Mutations in a minibinder against carboxyvinyl-carboxyphosphonate phosphorylmutase

Target, a bacterial carboxyvinyl-carboxyphosphonate phosphorylmutase: MPFPFLLTARAENLLHGRMDFDDTLRRLVAYAEAGAHVLYAPGLRTREEIIAVVRAVAPRPVNVLMGIGGVTLSVADLSECGVKRISVGSSLARAAFGGLHRAAEEIRNSGTFNYAAQALPFDQLNTLFKD

Starting minibinder: SLFFKDTSPDAVLNIAKEIMKLPAPEMMRIASNLVATIDEKGVTWGLAVNTVTVVVDPDDEEAMKETVRQAIREALENPEEALAENMERQALYD

The two are predicted to dock like this:
Amino acid sequence: MPFPFLLTARAENLLHGRMDFDDTLRRLVAYAEAGAHVLYAPGLRTREEIIAVVRAVAPRPVNVLMGIGGVTLSVADLSECGVKRISVGSSLARAAFGGLHRAAEEIRNSGTFNYAAQALPFDQLNTLFKD
Amino acid sequence: SLFFKDTSPDAVLNIAKEIMKLPAPEMMRIASNLVATIDEKGVTWGLAVNTVTVVVDPDDEEAMKETVRQAIREALENPEEALAENMERQALYD
């Protein structure tokens, strides 16, 4: 029988303002030793941090969260670092709702409709929703 | 273990089109499962459906390890419940 799931062990310390990378590394290594399949610490931001984590828990895969403001690492960059899984959390959905919210702000603040230049074509959306 | 998996150059756009068909609350929850997996064959995008995430709260190393071991045991004991709970958890709203 194939194994039914991957267990990801998540360290929260970087999100809670505990900006101690060595502590994050210690936590992820302990999780790997205990048998976690994937290691994950949201808040890793630099190539150097990511490479250090990947090496410390190898050969177990590391997940990295993208969609964080101020982080410019691409998929290619993360692949070069040895990352095996990339998650984006809610950022894709928030970007979609952000478009709606910014359009509403334009109407409220300026009474203009310039956001429409960036809107998806009506026929494209009609086709998508009809299947 | 990926739903709607896609390796094409348009993979993220193709998956986004499927996500846009969902009601807004469901869009929020389902899009949070979007991941890329990277292996020798390249990058595959999809919606992760066979994962369980445990947030490990203890600061003591032995307690950390026991939390992980217990999460594995509990998930193996009732995998369907563990997967359902993972789909509902706030931890996916990063």
């Amino acid at each position: 029988m194939p194994f039914p799931f991957l267990l990801t062990a998540r360290a929260e310390n970087l999100l809670h303002g505990r900006m101690d990378f060595d502590d994050t590394l210690r936590r992820l290594v302990a999780y790997a030793e205990a048998g976690a399949h994937v290691l994950y610490a949201p808040g890793l931001r630099t190539r150097e941090e990511i490479i250090a984590v990947v090496r410390a828990v190898a050969p177990r895969p590391v997940n990295v969260l993208m969609g964080i403001g101020g982080v410019t690492l691409s998929v290619a960059d993360l692949s070069e670092c040895g990352v095996k899984r990339i998650s984006v959390g809610s950022s894709l959905a928030r970007a979609a709702f952000g478009g709606l919210h910014r359009a509403a702000e334009e109407i409220r603040n300026s009474g203009t409709f310039n956001y429409a230049a960036q809107a998806l074509p009506f026929d494209q959306l009609n086709t998508l929703f009809k299947d | 273990s990926l739903f709607f998996k896609d390796t094409s150059p348009d993979a993220v756009l193709n998956i986004a089109k499927e996500i846009m068909k969902l009601p807004a609350p469901e869009m929020m929850r389902i899009a949070s499962n979007l991941v890329a997996t990277i292996d020798e064959k390249g990058v595959t995008w999809g919606l992760a459906v066979n994962t369980v995430t445990v947030v490990v709260d203890p600061d003591d190393e032995e307690a950390m390890k026991e939390t992980v071991r217990q999460a594995i045991r509990e998930a193996l004991e009732n995998p369907e419940e563990a997967l359902a709970e993972n789909m509902e958890r706030q931890a996916l709203y990063d």

All structures and binding outcomes described here are computed rather than measured.

1. The A24G/V68R variant is predicted to be a worse binder than the starting design, which is retained. Val68, in the binder's second helix, nestles among target Tyr31, Ala34 and Ala36, whereas arginine finds no lasting partner, probably being too long and polar for this site. In the first helix, Gly24 lacks the methyl group that rests on target Phe97.

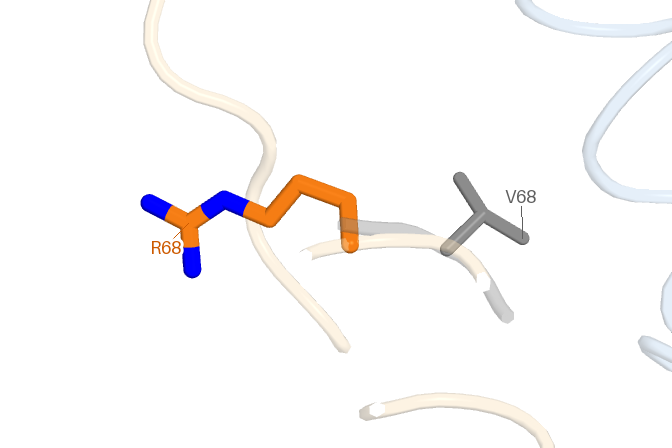
V68R, with the old binder laid onto the new pose, the old side chain gray and the new orange; target residues, blue in close-ups, are too distant to appear here. Here and below, any dashes link polar atoms that lie close in one sampled model; a bond that most other predictions lack is treated as absent in the text.

2. Upon K21G/L34Q/R69E/L92V, the complex is expected to form less readily, and the mutations are dropped. Gly21 loses the lysine's contact with target Leu128. In the binder's first strand, Leu34 lies against target Val88, which the polar glutamine only grazes. Binder positions 69 and 92 make little or no contact either way, so lost nonpolar packing is the likelier cause.

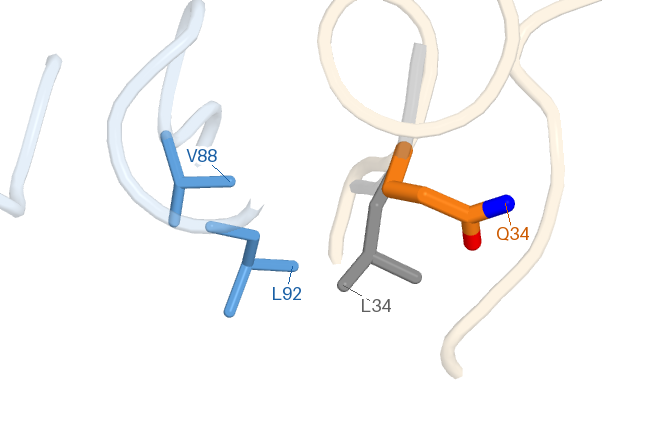
L34Q beside target Val88 and Leu92.

3. For M27P/A31F, the predicted binding outlook is negative, and the starting design stands. Binder Phe31 gains packing against target Leu92 and Ala93, but Pro27 gives up the methionine's hold on target Phe97. Proline cannot donate a backbone hydrogen bond and may distort the first helix, which would explain why binder Met20, Lys21 and Ala24 also lose contacts.

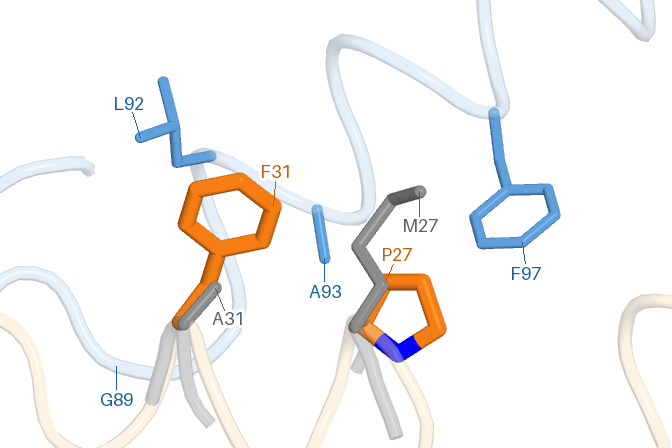
A31F and M27P with target Gly89, Leu92, Ala93 and Phe97.

4. The T37D/D59Q/Y93L/D94F variant is modelled as about as good a binder as the starting design and is not adopted. Gln59 forfeits salt bridges to target Arg18 and Arg27, and Phe94 forfeits the bridge to target Arg10, which Leu93 merely brushes. Binder Asp37 pairs with target Arg85. Either this compensates, or these charge pairs contribute little.

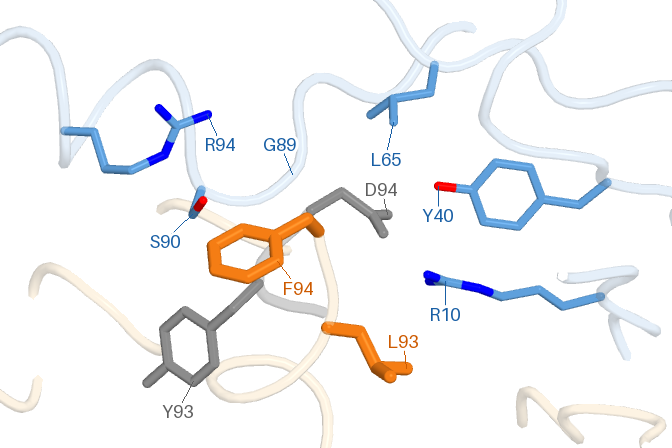
D94F and Y93L with target residues including Arg10, Tyr40, Leu65 and Ser90.

5. With A24K/L92Q, the complex is predicted to form less readily, and the pair is set aside. Lys24 still lies on target Phe97, and binder position 92 remains out of contact. The first helix gains contacts at target Ala104 and Arg108, but binder Met20 and Lys21 leave target Leu128, and binder Met28 leaves target Phe97. The longer side chain may shift the helix.

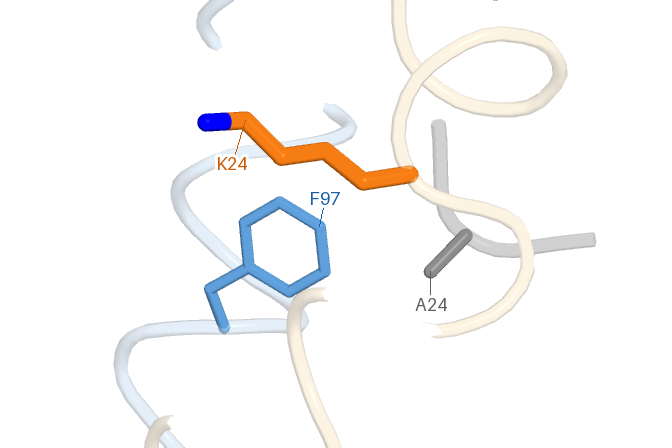
A24K next to target Phe97.

6. A36L/P79A has an unfavorable computed outlook and is discarded. Leu36 keeps the backbone hydrogen bond to target Ile86, but its side chain now meets target Val75, which binder Val43 no longer holds, suggesting crowding. In the binder's third helix, Ala79 touches target Phe3 where proline touches target Pro4. Either change could be responsible.

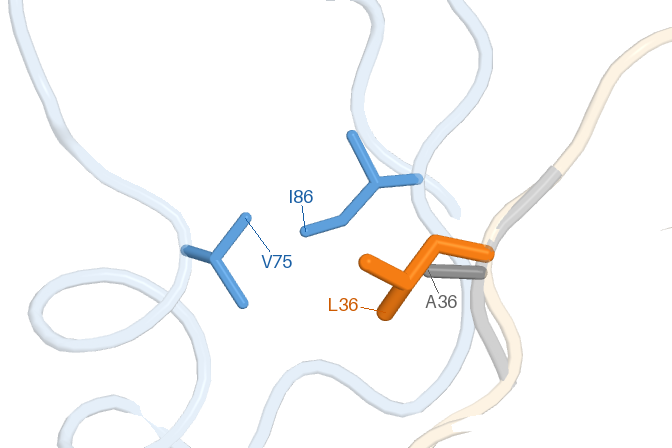
A36L with target Val75 and Ile86.

7. The S32L/T51D/L92P/D94N variant is expected to bind less well than the starting design and is not kept. Leu32 covers target Gly89 and Ser90, Asp51 forms a salt bridge with target Arg85, and Pro92 hardly reaches the target. Neutral Asn94 loses the bridge to target Arg10 and the hydrogen bond to target Tyr40. Design 4 tolerates those losses, so the contacts offer no clear explanation.

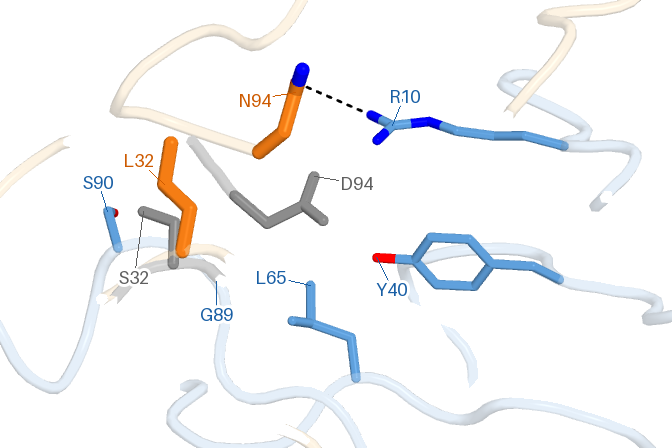
D94N and S32L with target Arg10, Tyr40, Leu65, Gly89 and Ser90.

8. Upon L83I/L92Q, the modelled complex forms more readily, and this becomes the best design so far. In the binder's third helix, Leu83 only skims target Phe5, whereas isoleucine settles against the ring, joined by binder Pro79. Gln92 has no stable target contact. A closer hydrophobic fit plausibly accounts for the gain, although neither mutation is tested alone.

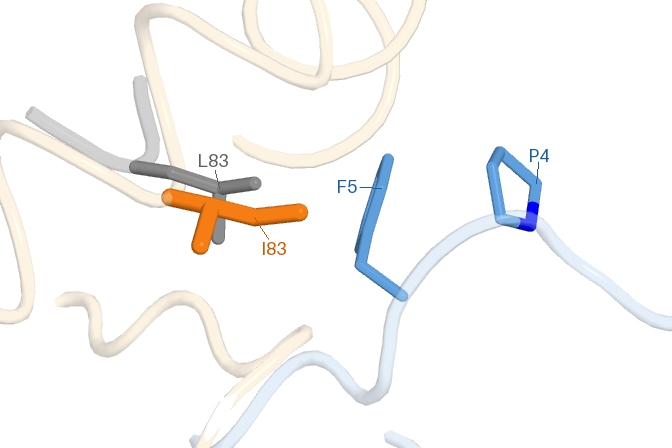
L83I beside target Pro4 and Phe5.

9. The predicted outlook for S32H/A75I is negative relative to design 8, which is retained. His32 leans on target Gly89 and Ser90. Ile75 reaches target Leu7 as well as Phe5, but binder Val52 loses target Phe5 and binder Leu76 loses target Phe3 and Pro4. Added bulk in this hydrophobic cluster may displace its neighbors.

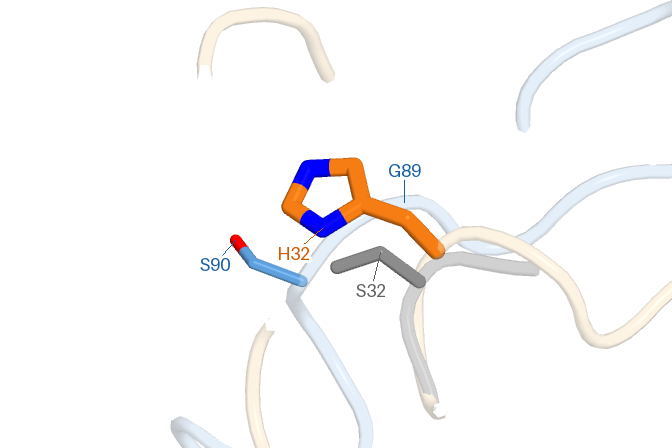
S32H with target Gly89 and Ser90.

10. The P23A/E77A variant is predicted to be a better binder than the best design so far, and both mutations are carried forward. Ala23 only brushes target Phe97, and position 77 stays clear of the target. Elsewhere in the first helix, however, binder Asp10 pairs with target Arg108 and binder Val12 meets target Ala104 and Ile107. Removing the proline may let the helix seat better, though E77A could also contribute.

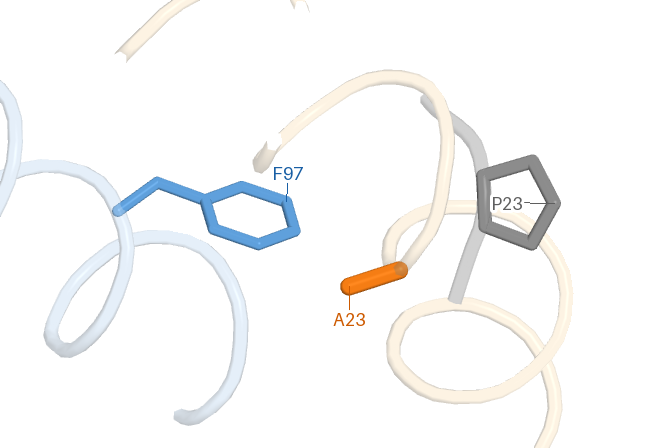
P23A near target Phe97, with the old binder laid onto the new pose.

11. Upon S32F/K65R, the complex is expected to form less readily, so design 10 stands. Arg65 reproduces the lysine's packing against target Ala30 and Ala34 and its salt bridge to target Glu33. Phe32 presses on target Gly89 and Ser90, as leucine and histidine do in designs 7 and 9. All three designs fare worse, suggesting that bulk is unwelcome there, although each carries other mutations.

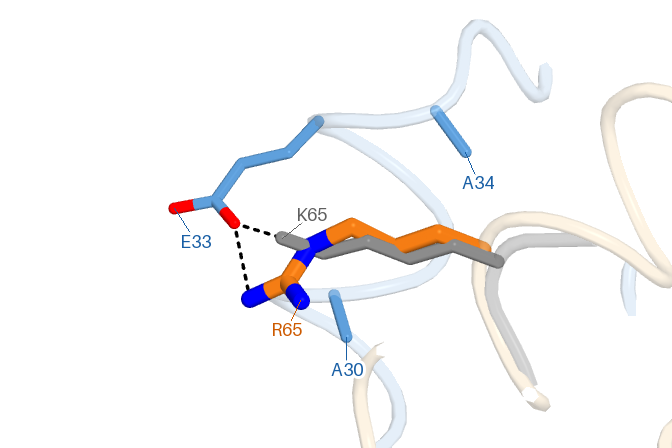
K65R with target Ala30, Glu33 and Ala34.

12. For L13M/M64H, the computed outlook is strongly negative, and both are dropped. Met13 keeps the leucine's partners and adds target His101. Binder Met64 lies across target Arg27 and Tyr31, but the shorter, more polar histidine scarcely reaches the former and loses the latter. Binder Val56 also loses its backbone hydrogen bond to target Arg10, so the methionine probably supports the adjoining strand pairing.

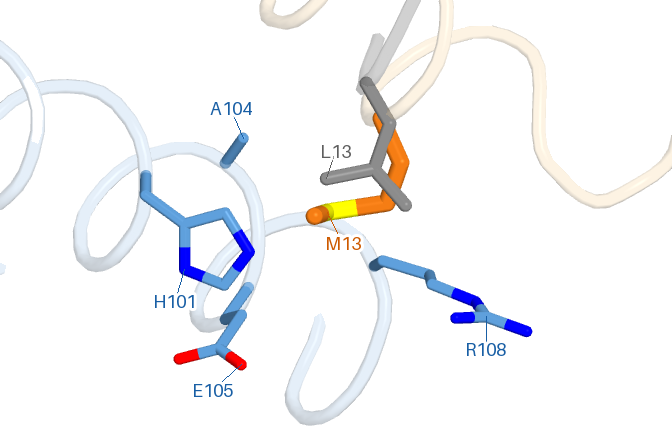
L13M with target His101, Ala104, Glu105 and Arg108.

13. The A36G/V55I variant is predicted to bind about as well as the best design so far and is not adopted. Gly36 loses side-chain packing with target Ile86 but preserves the backbone hydrogen bond, and binder Trp45 now contacts that residue, perhaps compensating. In the third strand, Ile55 meets target Arg10 and Glu12 just as valine does.

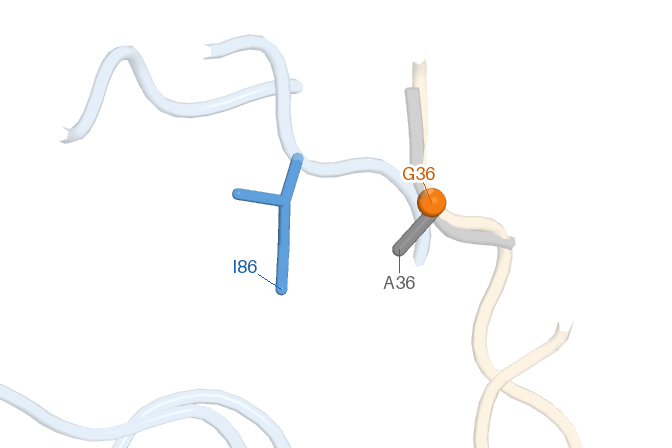
A36G beside target Ile86.

14. With E26K/M27F/L34S/V49E, the complex is computed to form more readily, and all four mutations are carried forward. Met27 contacts target Ala93 and Phe97; phenylalanine lies against target Ala96 and Phe97, while binder Ala23 also closes onto that ring. Lys26 and Glu49 lack lasting target contacts, and Ser34 makes only glancing ones, as the leucine does by this stage. Aromatic packing is the likeliest explanation, but M27F is not isolated.

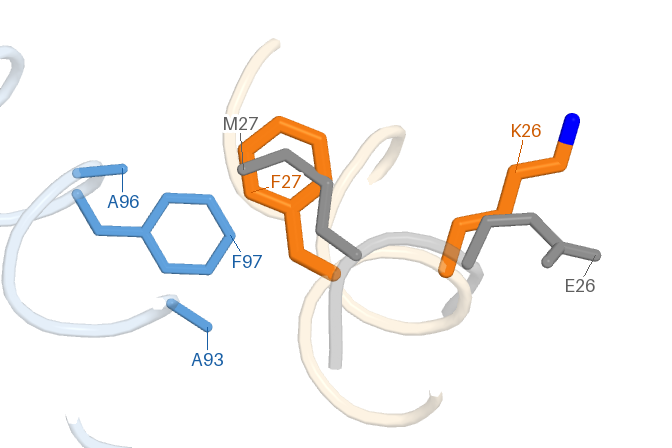
M27F and E26K with target Ala93, Ala96 and Phe97.

15. V55D/A75P has a neutral predicted outlook, leaving design 14 in place. Asp55 gains a salt bridge to target Arg10 but sits near the like charge of target Glu12, so attraction and repulsion may cancel. Pro75 maintains the alanine's contact with target Phe5.

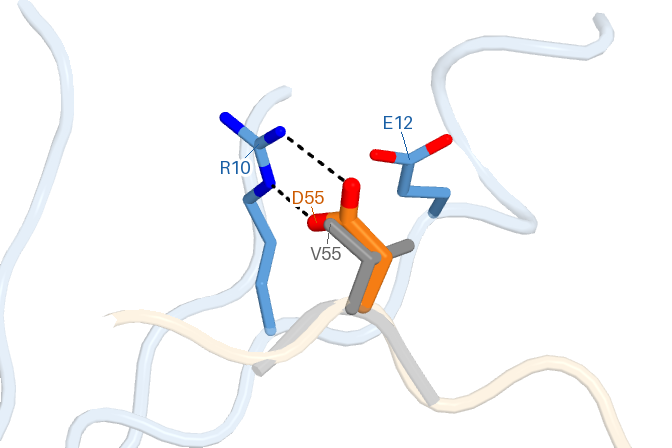
V55D with target Arg10 and Glu12.

16. The D59G/D94L variant is expected to be about as good a binder as the best design so far, which is retained. Gly59 gives up a hydrogen bond to target Arg26 and a salt bridge to target Arg27, and Leu94 loses hydrogen bonding to target Ser90. As in design 4, these loop aspartates seem dispensable, perhaps because water competes for such polar interactions.

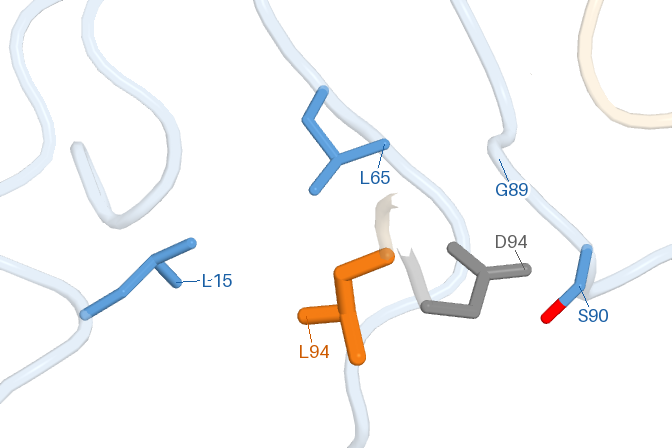
D94L with target Leu15, Leu65, Gly89 and Ser90.

17. Upon K65S/V68A, the modelled complex forms far less readily, and both mutations are rejected. Ser65 loses the lysine's salt bridge to target Glu33 and its packing against target Ala30 and Ala34. Ala68 retains only target Tyr31. Binder Thr53 and Val54 lose packing too, suggesting that shortening these second-helix side chains also loosens the neighboring strand.

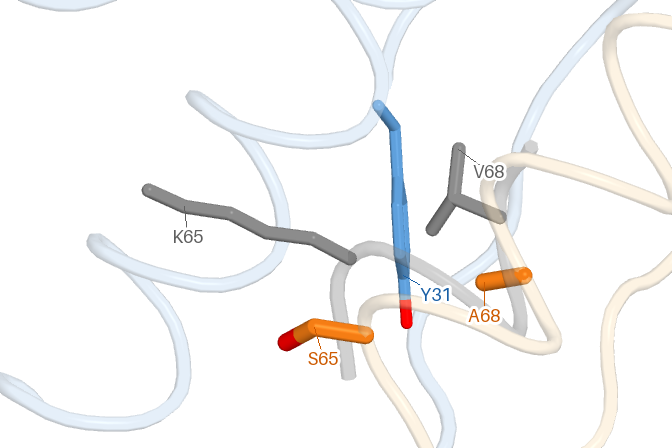
V68A and K65S near target Tyr31, with the old binder laid onto the new pose.

18. For A31L/I38A/D59S/I72N, the predicted outlook is strongly negative, and none is kept. Ala38 preserves a backbone hydrogen bond but loses the isoleucine's packing against target Ser79, Lys84 and Ile86. Polar Asn72 holds target Leu7 but releases target Phe3 and Gly35. Leu31 exchanges target Ser90 for Leu92, and Ser59 loses a salt bridge that design 16 does without. The missing isoleucines are the likeliest cause.

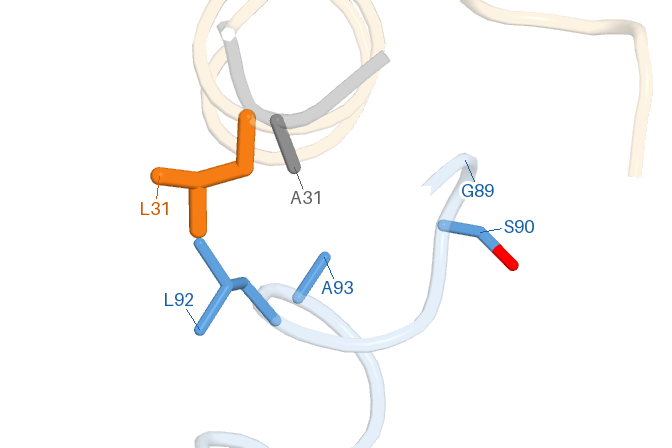
A31L with target Gly89, Ser90, Leu92 and Ala93.

19. The M20I/A36G variant is predicted to bind about as well as the best design so far and is not adopted. Ile20 stays on target Phe97 while trading target His101 for Leu100, apparently an even exchange. Gly36 again keeps its backbone hydrogen bond to target Ile86, with binder Trp45 packing against that residue.

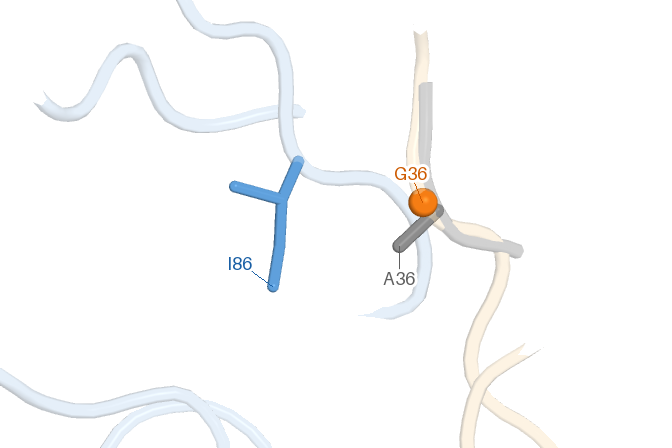
A36G next to target Ile86.

The best design overall is design 14, carrying P23A/E26K/M27F/L34S/V49E/E77A/L83I/L92Q. It is predicted to bind far better than the starting design, and its interface is modelled with confidence.

Final sequence: SLFFKDTSPDAVLNIAKEIMKLAAPKFMRIASNSVATIDEKGVTWGLAENTVTVVVDPDDEEAMKETVRQAIREALANPEEAIAENMERQAQYD

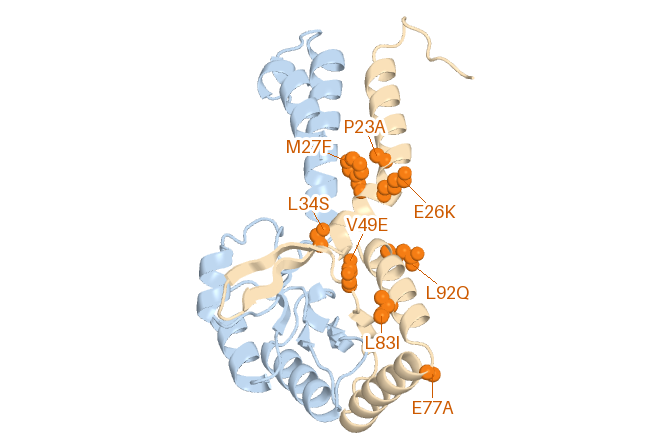
The final complex, with the target pale blue, the binder pale orange and side chains that differ from the start as orange spheres.

The predictions favor a binder that pairs its backbone with the target's strands and surrounds that pairing with fitted hydrophobic side chains. Binder residues 36 and 38 hydrogen-bond to target Ile86 and Lys84, and binder residues 50, 52, 54 and 56 to target Leu6, Thr8 and Arg10. Although mutations always come in groups, the largest predicted losses point to binder Ile38, Met64, Val68 and Ile72 as nonpolar anchors, along with a long, positive side chain at binder position 65 facing target Glu33. Predicted gains accompany an aromatic ring at binder position 27 and alanine at 23, both against target Phe97, and isoleucine at 83 against target Phe5.

The same predictions argue against shrinking the anchors or making them polar, against proline at binder positions 23 and 27, and against bulky side chains at binder positions 32, 36 and 75. They also appear to prefer alanine to glycine or lysine at binder position 24. Salt bridges from the binder's loops seem to matter much less than close nonpolar packing.